The antibody Fv covers a largely helical surface of an HdeA/HdeB family chaperone from Aestuariivirga sp., where hydrophobic side chains lie beside an acidic loop and the chain's C-terminal end.

Target: MTMQRTLAAAAISALAFAMPAAAETVDMATVKCAELETMKEDEVNFMFSWLLGYAGGQASDTTIDLGSMDSVGKSIGEYCAENPDVGLVSAVTYVLSE

Starting design: VH: QVQLQESGPGLVKPSETLSLTCTVSGGSINGLLDLWGWIRQPPGKGLEWIGSILNGEITDYNPSLKSRVTISVDTSKNQFSLKMNSMTAADTAVYYCARATLIMTLKNLRLRSQPEQYWGQGTLVTVSS VL: QSALTQPPSVSGAPGQRVAISCTGSSANIGAGYDVHWYQQLPRTAPKLLIYGNSNRASGVPDRFSGSQSGTSASLVITGLQPEDEADYFCQSSYGSARILVFGTGTKVTVL

In silico complex, binder last:
Amino acid sequence: MTMQRTLAAAAISALAFAMPAAAETVDMATVKCAELETMKEDEVNFMFSWLLGYAGGQASDTTIDLGSMDSVGKSIGEYCAENPDVGLVSAVTYVLSE
Amino acid sequence: QVQLQESGPGLVKPSETLSLTCTVSGGSINGLLDLWGWIRQPPGKGLEWIGSILNGEITDYNPSLKSRVTISVDTSKNQFSLKMNSMTAADTAVYYCARATLIMTLKNLRLRSQPEQYWGQGTLVTVSS
Amino acid sequence: QSALTQPPSVSGAPGQRVAISCTGSSANIGAGYDVHWYQQLPRTAPKLLIYGNSNRASGVPDRFSGSQSGTSASLVITGLQPEDEADYFCQSSYGSARILVFGTGTKVTVL
């Protein structure tokens, strides 16, 4: 093993430590649509996935349509652009219930 | 078990505003997918959906009533309310509050309405001079 | 908006089969919105009977069944009992899952 491989392993570990999400909680019920522009993509994806899991937990169907996620994400972004004061969770629920 | 109870006046004069409150007990009004709604039934007639509120901020109203209906939530009291302006004799009915829940159809990523499983007992509102 | 159409009344003798139609359109039942059914006894709140087109609510006898096809739904009561005499309402959604529409109601009479 060369010194170069050791430095690469350290750099990978440093990048992993730059992901601070585990150190802080977020109350998604308080997040407004206007904040979507400043949210990290991982935070948006986590909230969306969490809500889908919450909503799907009562369903007996274990399959999920991954092909629709991009269009749903677009619809949420469009709704939020026009409704900046609406809660982000409410916007997701509104779009999914259309 | 969730229970709903309507409260408000049983008699309203023509042109006045009806104000009803639904008190929720045995559960929280803060459910993310819960629709808190109002339904009415004129004596001897069918059910008419008035409207609902989701998360205290997304309201939907029956288009025939929308111009004179407001539904709101008071989370601190675990209550939601109906206001209906410009009451007439045609608005005489039993008014129910009710809870429905949205549930996901994962195959197309769409929420569907579960039925109104929890109904209040209903309160008769008479519009008379 | 578009009320769901039900026959005003149906009747049958004890032990017989009755069916209640619920006719919608391409904008409600035909758009894939579920149909739910409620039973209403005199001077009481409606009680959930069938949900999600065909699922019986807790405590509902298996002589009650629901189905959906195209733009319409049906509630069937087999082995009709005197206590089944009530009003029955279907309910679906229109334009969005949040916007509800009720049927016109059917009185079931047991002869």

All structures and effects here come from computation, with none measured by experiment. Numbering runs sequentially along each chain rather than by an antibody scheme. Binder residues are marked heavy-chain or light-chain, and all others are the target's. Each variant makes its swaps in the template, the best design so far.

## Variant 1

In which direction does swapping heavy-chain leucine 109 to lysine push predicted binding?

Result: Nowhere; it stays about level. This CDR-H3 leucine rests against Leu52, Ile64, Ser68, Met69 and Val72. Lysine gives up that packing but forms a salt bridge with Asp65, which plausibly compensates. The template keeps leucine.

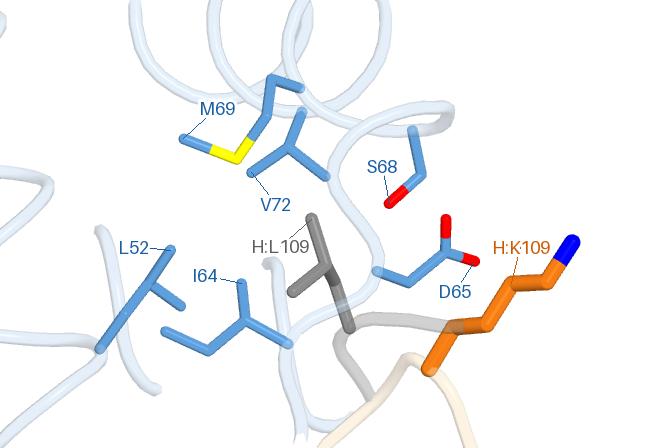
Heavy-chain leucine 109 (old, gray) to lysine (new, orange), with target residues including Ile64, Asp65 and Met69 in blue. In every panel, a dashed line is a polar contact in that particular model; a bond that most other predictions lack is treated as absent in the text.

## Variant 2

Is the heavy-chain leucine 111 to aspartate variant predicted to bind more tightly or loosely than the template?

Result: More loosely. Leucine, also in CDR-H3, lies against Thr93, Leu96 and Ser97. Aspartate keeps the backbone hydrogen bond to Leu96 but packs only against Ser97. A short, charged side chain probably suits this partly hydrophobic patch poorly.

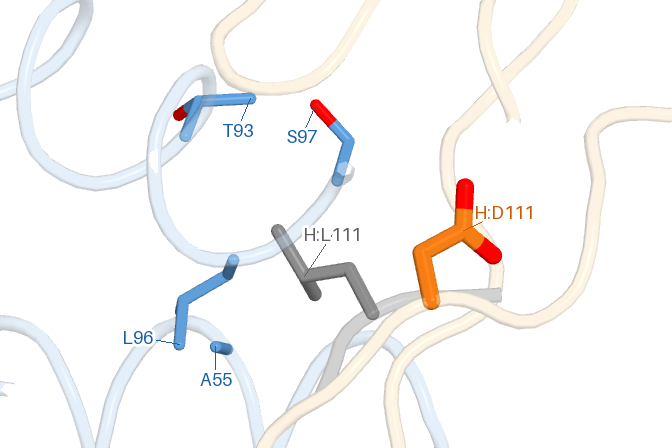
Heavy-chain leucine 111 to aspartate, with Thr93, Leu96 and Ser97.

## Variant 3

How does swapping heavy-chain leucine 106 to tyrosine affect modelled recognition of the target?

Result: Recognition improves. Leucine offers only a backbone hydrogen bond to Asp65. Tyrosine keeps it, packs against Leu52, Gly56, Asp61 and Ile64, and adds hydrogen bonds to Asp61 and the Leu52 backbone. A broad ring with a polar tip seems to fill unused space. This becomes the template.

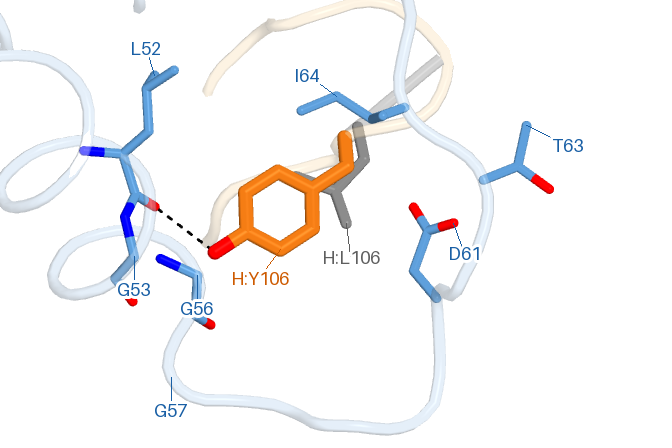
Heavy-chain leucine 106 to tyrosine, with Leu52, Gly56, Asp61 and Ile64.

## Variant 4

Which way do heavy-chain isoleucine 58 to glutamine and light-chain serine 96 to arginine push predicted binding?

Result: Sharply downward. In the template, the CDR-H2 isoleucine touches Ser90 and Tyr94, and the CDR-L3 serine touches Glu98. The variant cannot be placed reliably on the target, so contacts cannot explain the drop or single out either swap.

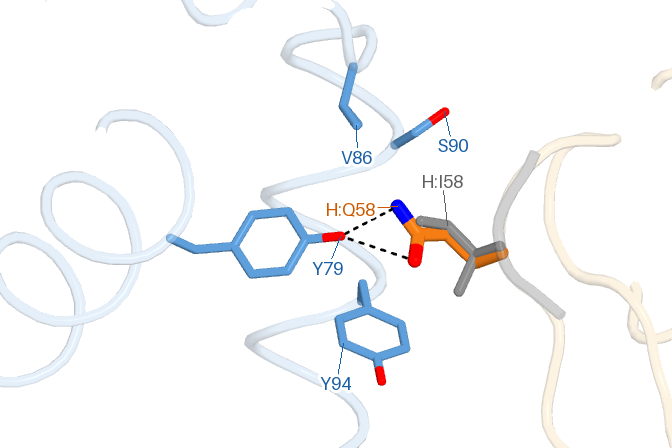
Heavy-chain isoleucine 58 to glutamine, with Ser90 and Tyr94.

## Variant 5

Does heavy-chain leucine 109 to asparagine give a tighter or looser predicted binder?

Result: Looser. Asparagine hydrogen-bonds to Ser68 and the Asp65 backbone but leaves Ile64 and Met69, while heavy-chain Tyr106 loses Leu52. Neutral hydrogen bonds apparently cannot repay the lost packing as lysine's salt bridge may.

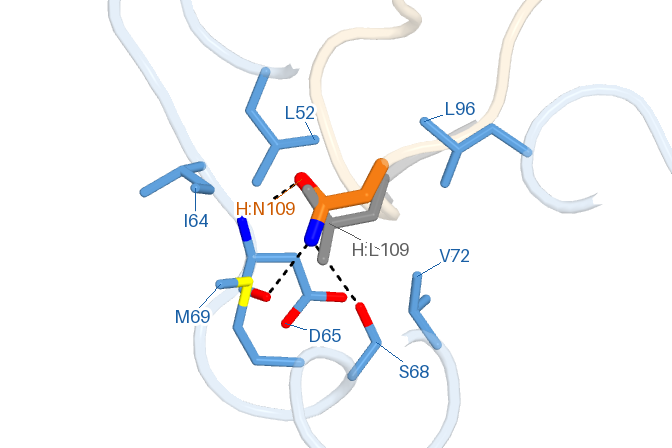
Heavy-chain leucine 109 to asparagine, with Ile64, Asp65, Ser68 and Met69.

## Variant 6

What does heavy-chain lysine 107 to arginine do to modelled recognition?

Result: Recognition improves. Lysine makes only a backbone hydrogen bond with Thr63. Arginine retains it, adds packing and another hydrogen bond there, and forms a salt bridge with Asp61. The charge is unchanged, so the longer reach and forked tip likely matter. Arginine joins the template.

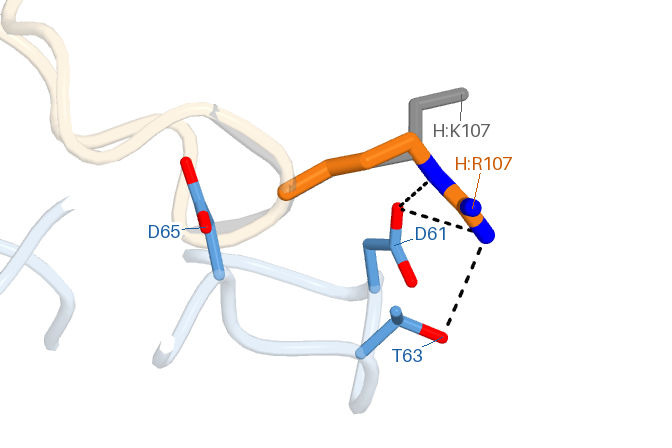
Heavy-chain lysine 107 to arginine, with Asp61 and Thr63.

## Variant 7

In which direction do heavy-chain leucine 54 to alanine and tyrosine 106 to arginine move predicted binding?

Result: Steeply downward. Alanine loses leucine's CDR-H2 contact with Thr93. Arginine engages only Asp61, abandoning the ring's contacts with Leu52, Gly56, Ala59 and Ile64, and heavy-chain Arg107 loses its salt bridge. Either swap could be responsible.

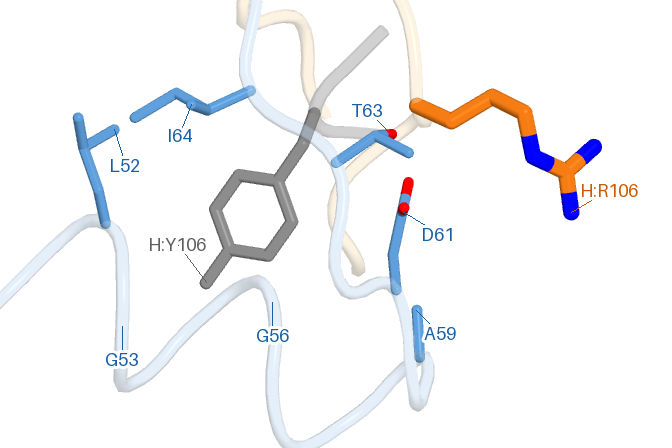
Heavy-chain tyrosine 106 to arginine, with Leu52, Gly56, Asp61 and Ile64.

## Variant 8

Is the heavy-chain leucine 33 to phenylalanine variant expected to be a tighter or looser binder?

Result: Neither; predicted affinity roughly matches the template. This CDR-H1 leucine touches Tyr54 and Ala55, and phenylalanine also reaches Leu51, Val89 and Val92. Losses elsewhere, including heavy-chain Asn55's hydrogen bond to Ser90, may cancel the gain. Leucine stays for this round.

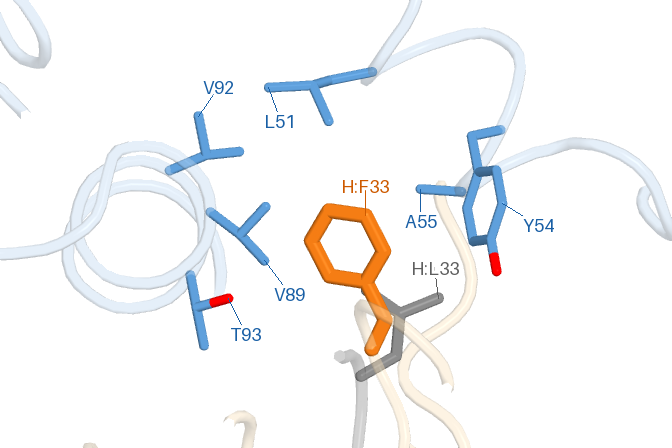
Heavy-chain leucine 33 to phenylalanine, with Tyr54, Ala55, Val89 and Val92.

## Variant 9

How does modelled recognition respond to heavy-chain leucine 33 to isoleucine together with tyrosine 106 to leucine?

Result: It suffers greatly. Isoleucine preserves the contacts with Tyr54 and Ala55. Leucine at 106 holds Ile64 and the Asp65 backbone but loses Leu52, Gly56 and Ala59. Since this reverses an earlier gain, the missing ring probably contributes, though isoleucine's share is unknown.

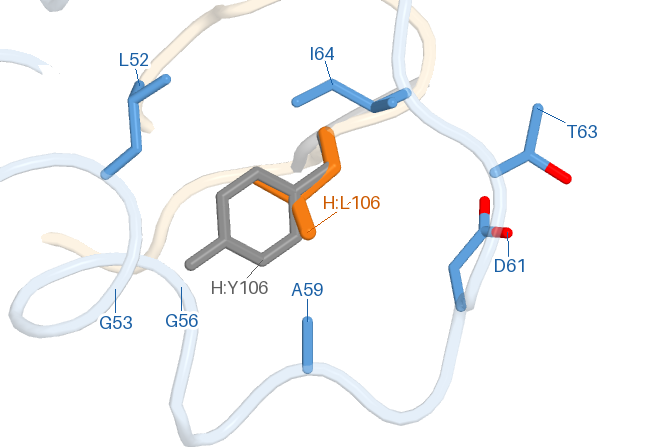
Heavy-chain tyrosine 106 to leucine, with Leu52, Gly56, Ala59 and Ile64.

## Variant 10

Which way does heavy-chain arginine 110 to lysine push predicted binding?

Result: Essentially nowhere. Both side chains hydrogen-bond to the Glu98 backbone, a job either long, basic residue seems able to do. The template retains arginine.

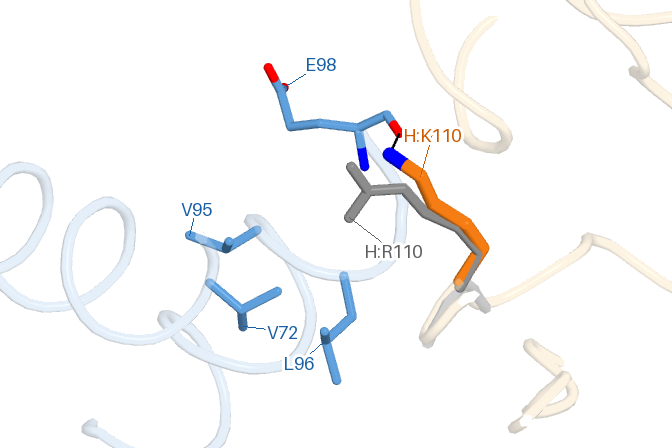
Heavy-chain arginine 110 to lysine, with Leu96 and Glu98.

## Variant 11

Does heavy-chain methionine 104 to leucine tighten or loosen predicted binding?

Result: Neither, to any clear degree. Both residues cover Ala55 and Gly56 and make a backbone hydrogen bond with Ala55; leucine also touches Leu52. Similar size and hydrophobicity appear sufficient here. Methionine stays.

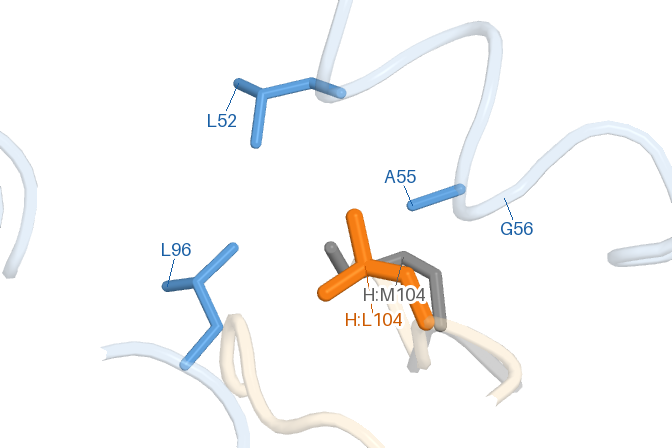
Heavy-chain methionine 104 to leucine, with Leu52, Ala55 and Gly56.

## Variant 12

What is the effect on modelled recognition of heavy-chain leucine 33 to phenylalanine plus leucine 111 to phenylalanine?

Result: Recognition improves. The ring at 33 adds Val89 to its Tyr54 and Ala55 contacts. The ring at 111 keeps Thr93, Leu96 and Ser97 and extends to Ala55, bridging two helices. Because the swap at 33 alone changes little, the gain likely comes from 111 or from the pairing. Both enter the template.

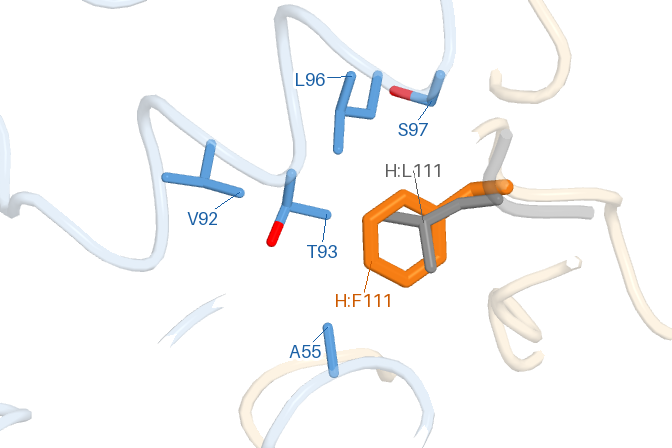
Heavy-chain leucine 111 to phenylalanine, with Ala55, Thr93, Leu96 and Ser97.

## Variant 13

In which direction does heavy-chain isoleucine 58 to threonine shift predicted binding?

Result: Downward. Threonine still touches Tyr94 but replaces packing against Ser90 with a hydrogen bond. Heavy-chain Asn55 loses its own bond to Ser90, and heavy-chain Glu57 trades Val86 for a salt bridge with Lys32. The smaller, polar residue may unsettle CDR-H2.

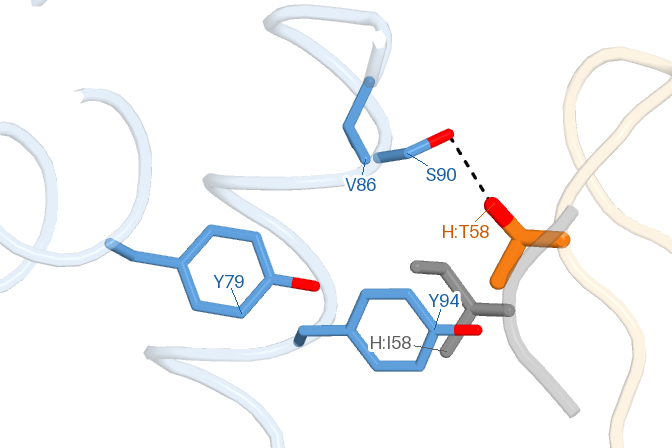
Heavy-chain isoleucine 58 to threonine, with Val86, Ser90 and Tyr94.

## Variant 14

With heavy-chain leucine 102 to asparagine and phenylalanine 111 to leucine, is predicted binding tighter or looser?

Result: Much looser. Asparagine leaves Ser97 and only grazes Gln58 and Ala59. Leucine at 111 keeps Leu96 and Ser97 but misses Ala55 and Thr93. Both positions shed packing, so their shares cannot be separated.

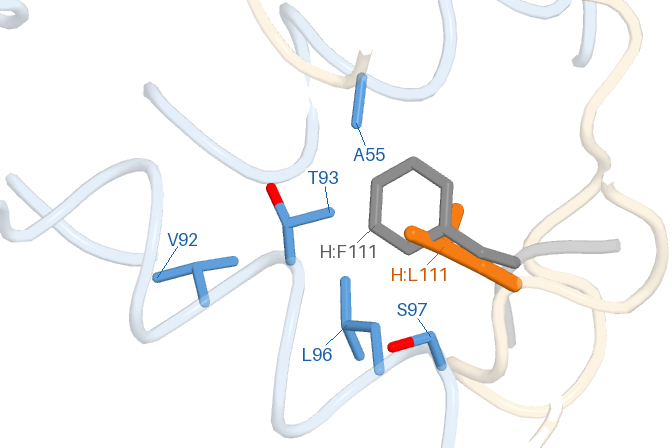
Heavy-chain phenylalanine 111 to leucine, with Ala55, Thr93, Leu96 and Ser97.

## Variant 15

How do heavy-chain leucine 109 to valine and light-chain arginine 98 to phenylalanine affect modelled recognition?

Result: Recognition suffers badly. The shorter valine touches Leu52 and Asp65 but loses Ile64, Ser68 and Met69. Phenylalanine still lies against Tyr94 and Ser97, yet cannot make arginine's hydrogen bonds to them or its salt bridge with Glu98. Both losses may count.

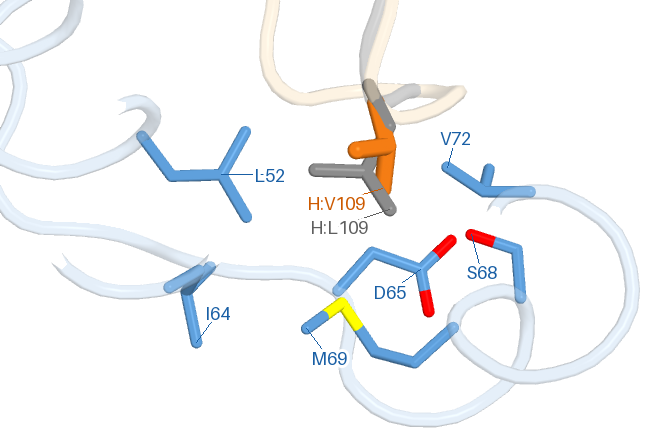
Heavy-chain leucine 109 to valine, with Leu52, Ile64, Asp65 and Met69.

## Variant 16

Which way does light-chain serine 96 to threonine move predicted binding?

Result: Downward. In this template, serine hydrogen-bonds to the Ser97 backbone. Threonine instead leans against Glu98, and heavy-chain Leu102 loses Ser97. The extra methyl group may prevent the hydroxyl from lining up.

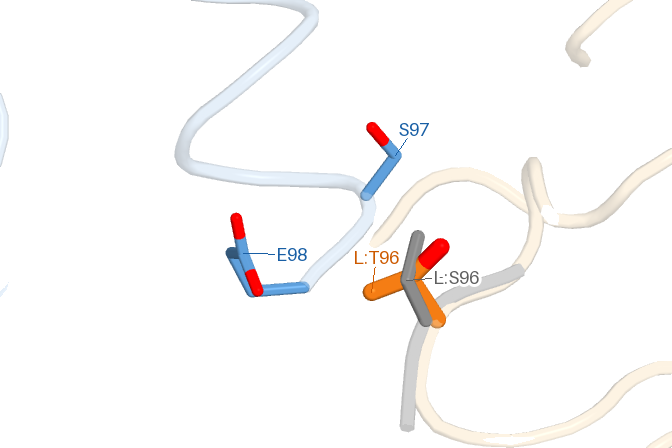
Light-chain serine 96 to threonine, with Ser97 and Glu98.

## Variant 17

Do heavy-chain glutamate 57 to tyrosine and phenylalanine 111 to methionine make a tighter or looser predicted binder?

Result: Far looser. Glutamate packs against Val86 and Ser90 and hydrogen-bonds to Ser90 and the Gly87 backbone, whereas tyrosine finds no lasting contact. Methionine keeps all of phenylalanine's partners. That points toward position 57, although neither swap is tried alone.

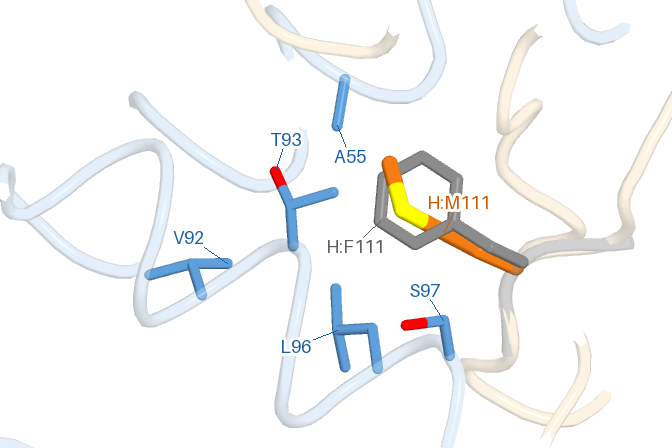
Heavy-chain phenylalanine 111 to methionine, with Ala55, Thr93, Leu96 and Ser97.

## What the target favors

The best design is variant 12, carrying heavy-chain Phe33, Tyr106, Arg107 and Phe111. It is predicted to bind far better than the starting design, with a confidently modelled interface.

Final design: VH: QVQLQESGPGLVKPSETLSLTCTVSGGSINGLFDLWGWIRQPPGKGLEWIGSILNGEITDYNPSLKSRVTISVDTSKNQFSLKMNSMTAADTAVYYCARATLIMTYRNLRFRSQPEQYWGQGTLVTVSS VL: QSALTQPPSVSGAPGQRVAISCTGSSANIGAGYDVHWYQQLPRTAPKLLIYGNSNRASGVPDRFSGSQSGTSASLVITGLQPEDEADYFCQSSYGSARILVFGTGTKVTVL

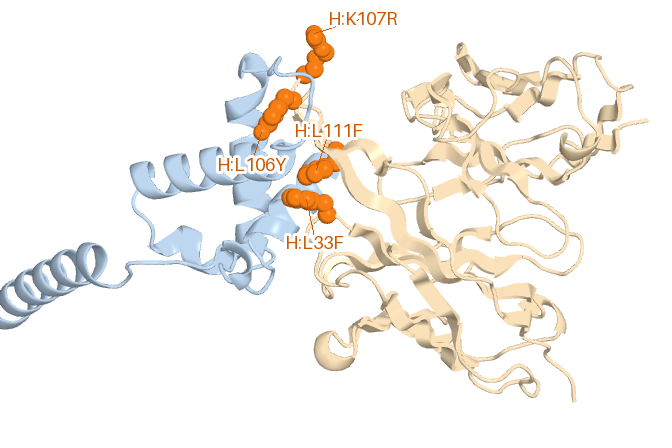
The final complex, with the target pale blue, the binder pale orange and side chains that differ from the start as orange spheres.

The predictions favor an interface centred on heavy-chain CDR-H3: tyrosine at 106 against Leu52, Gly56 and Ile64, arginine at 107 reaching Asp61, and a large hydrophobic residue at 111, best supported as phenylalanine paired with another at heavy-chain 33. Heavy-chain 109 suits leucine, or lysine pairing with Asp65. Heavy-chain 104 accepts methionine or leucine, and 110 either arginine or lysine.

Around this core, they favor heavy-chain Ile58 against Tyr94 and light-chain Ser96 bonding to the Ser97 backbone. Heavy-chain Leu54, Glu57 and Leu102 and light-chain Arg98 also look worth keeping, though that evidence comes only from paired swaps. The predictions discourage removing the ring at heavy-chain 106, putting aspartate at heavy-chain 111, and trading hydrophobic packing for small, neutral polar groups at heavy-chain 58 or 109.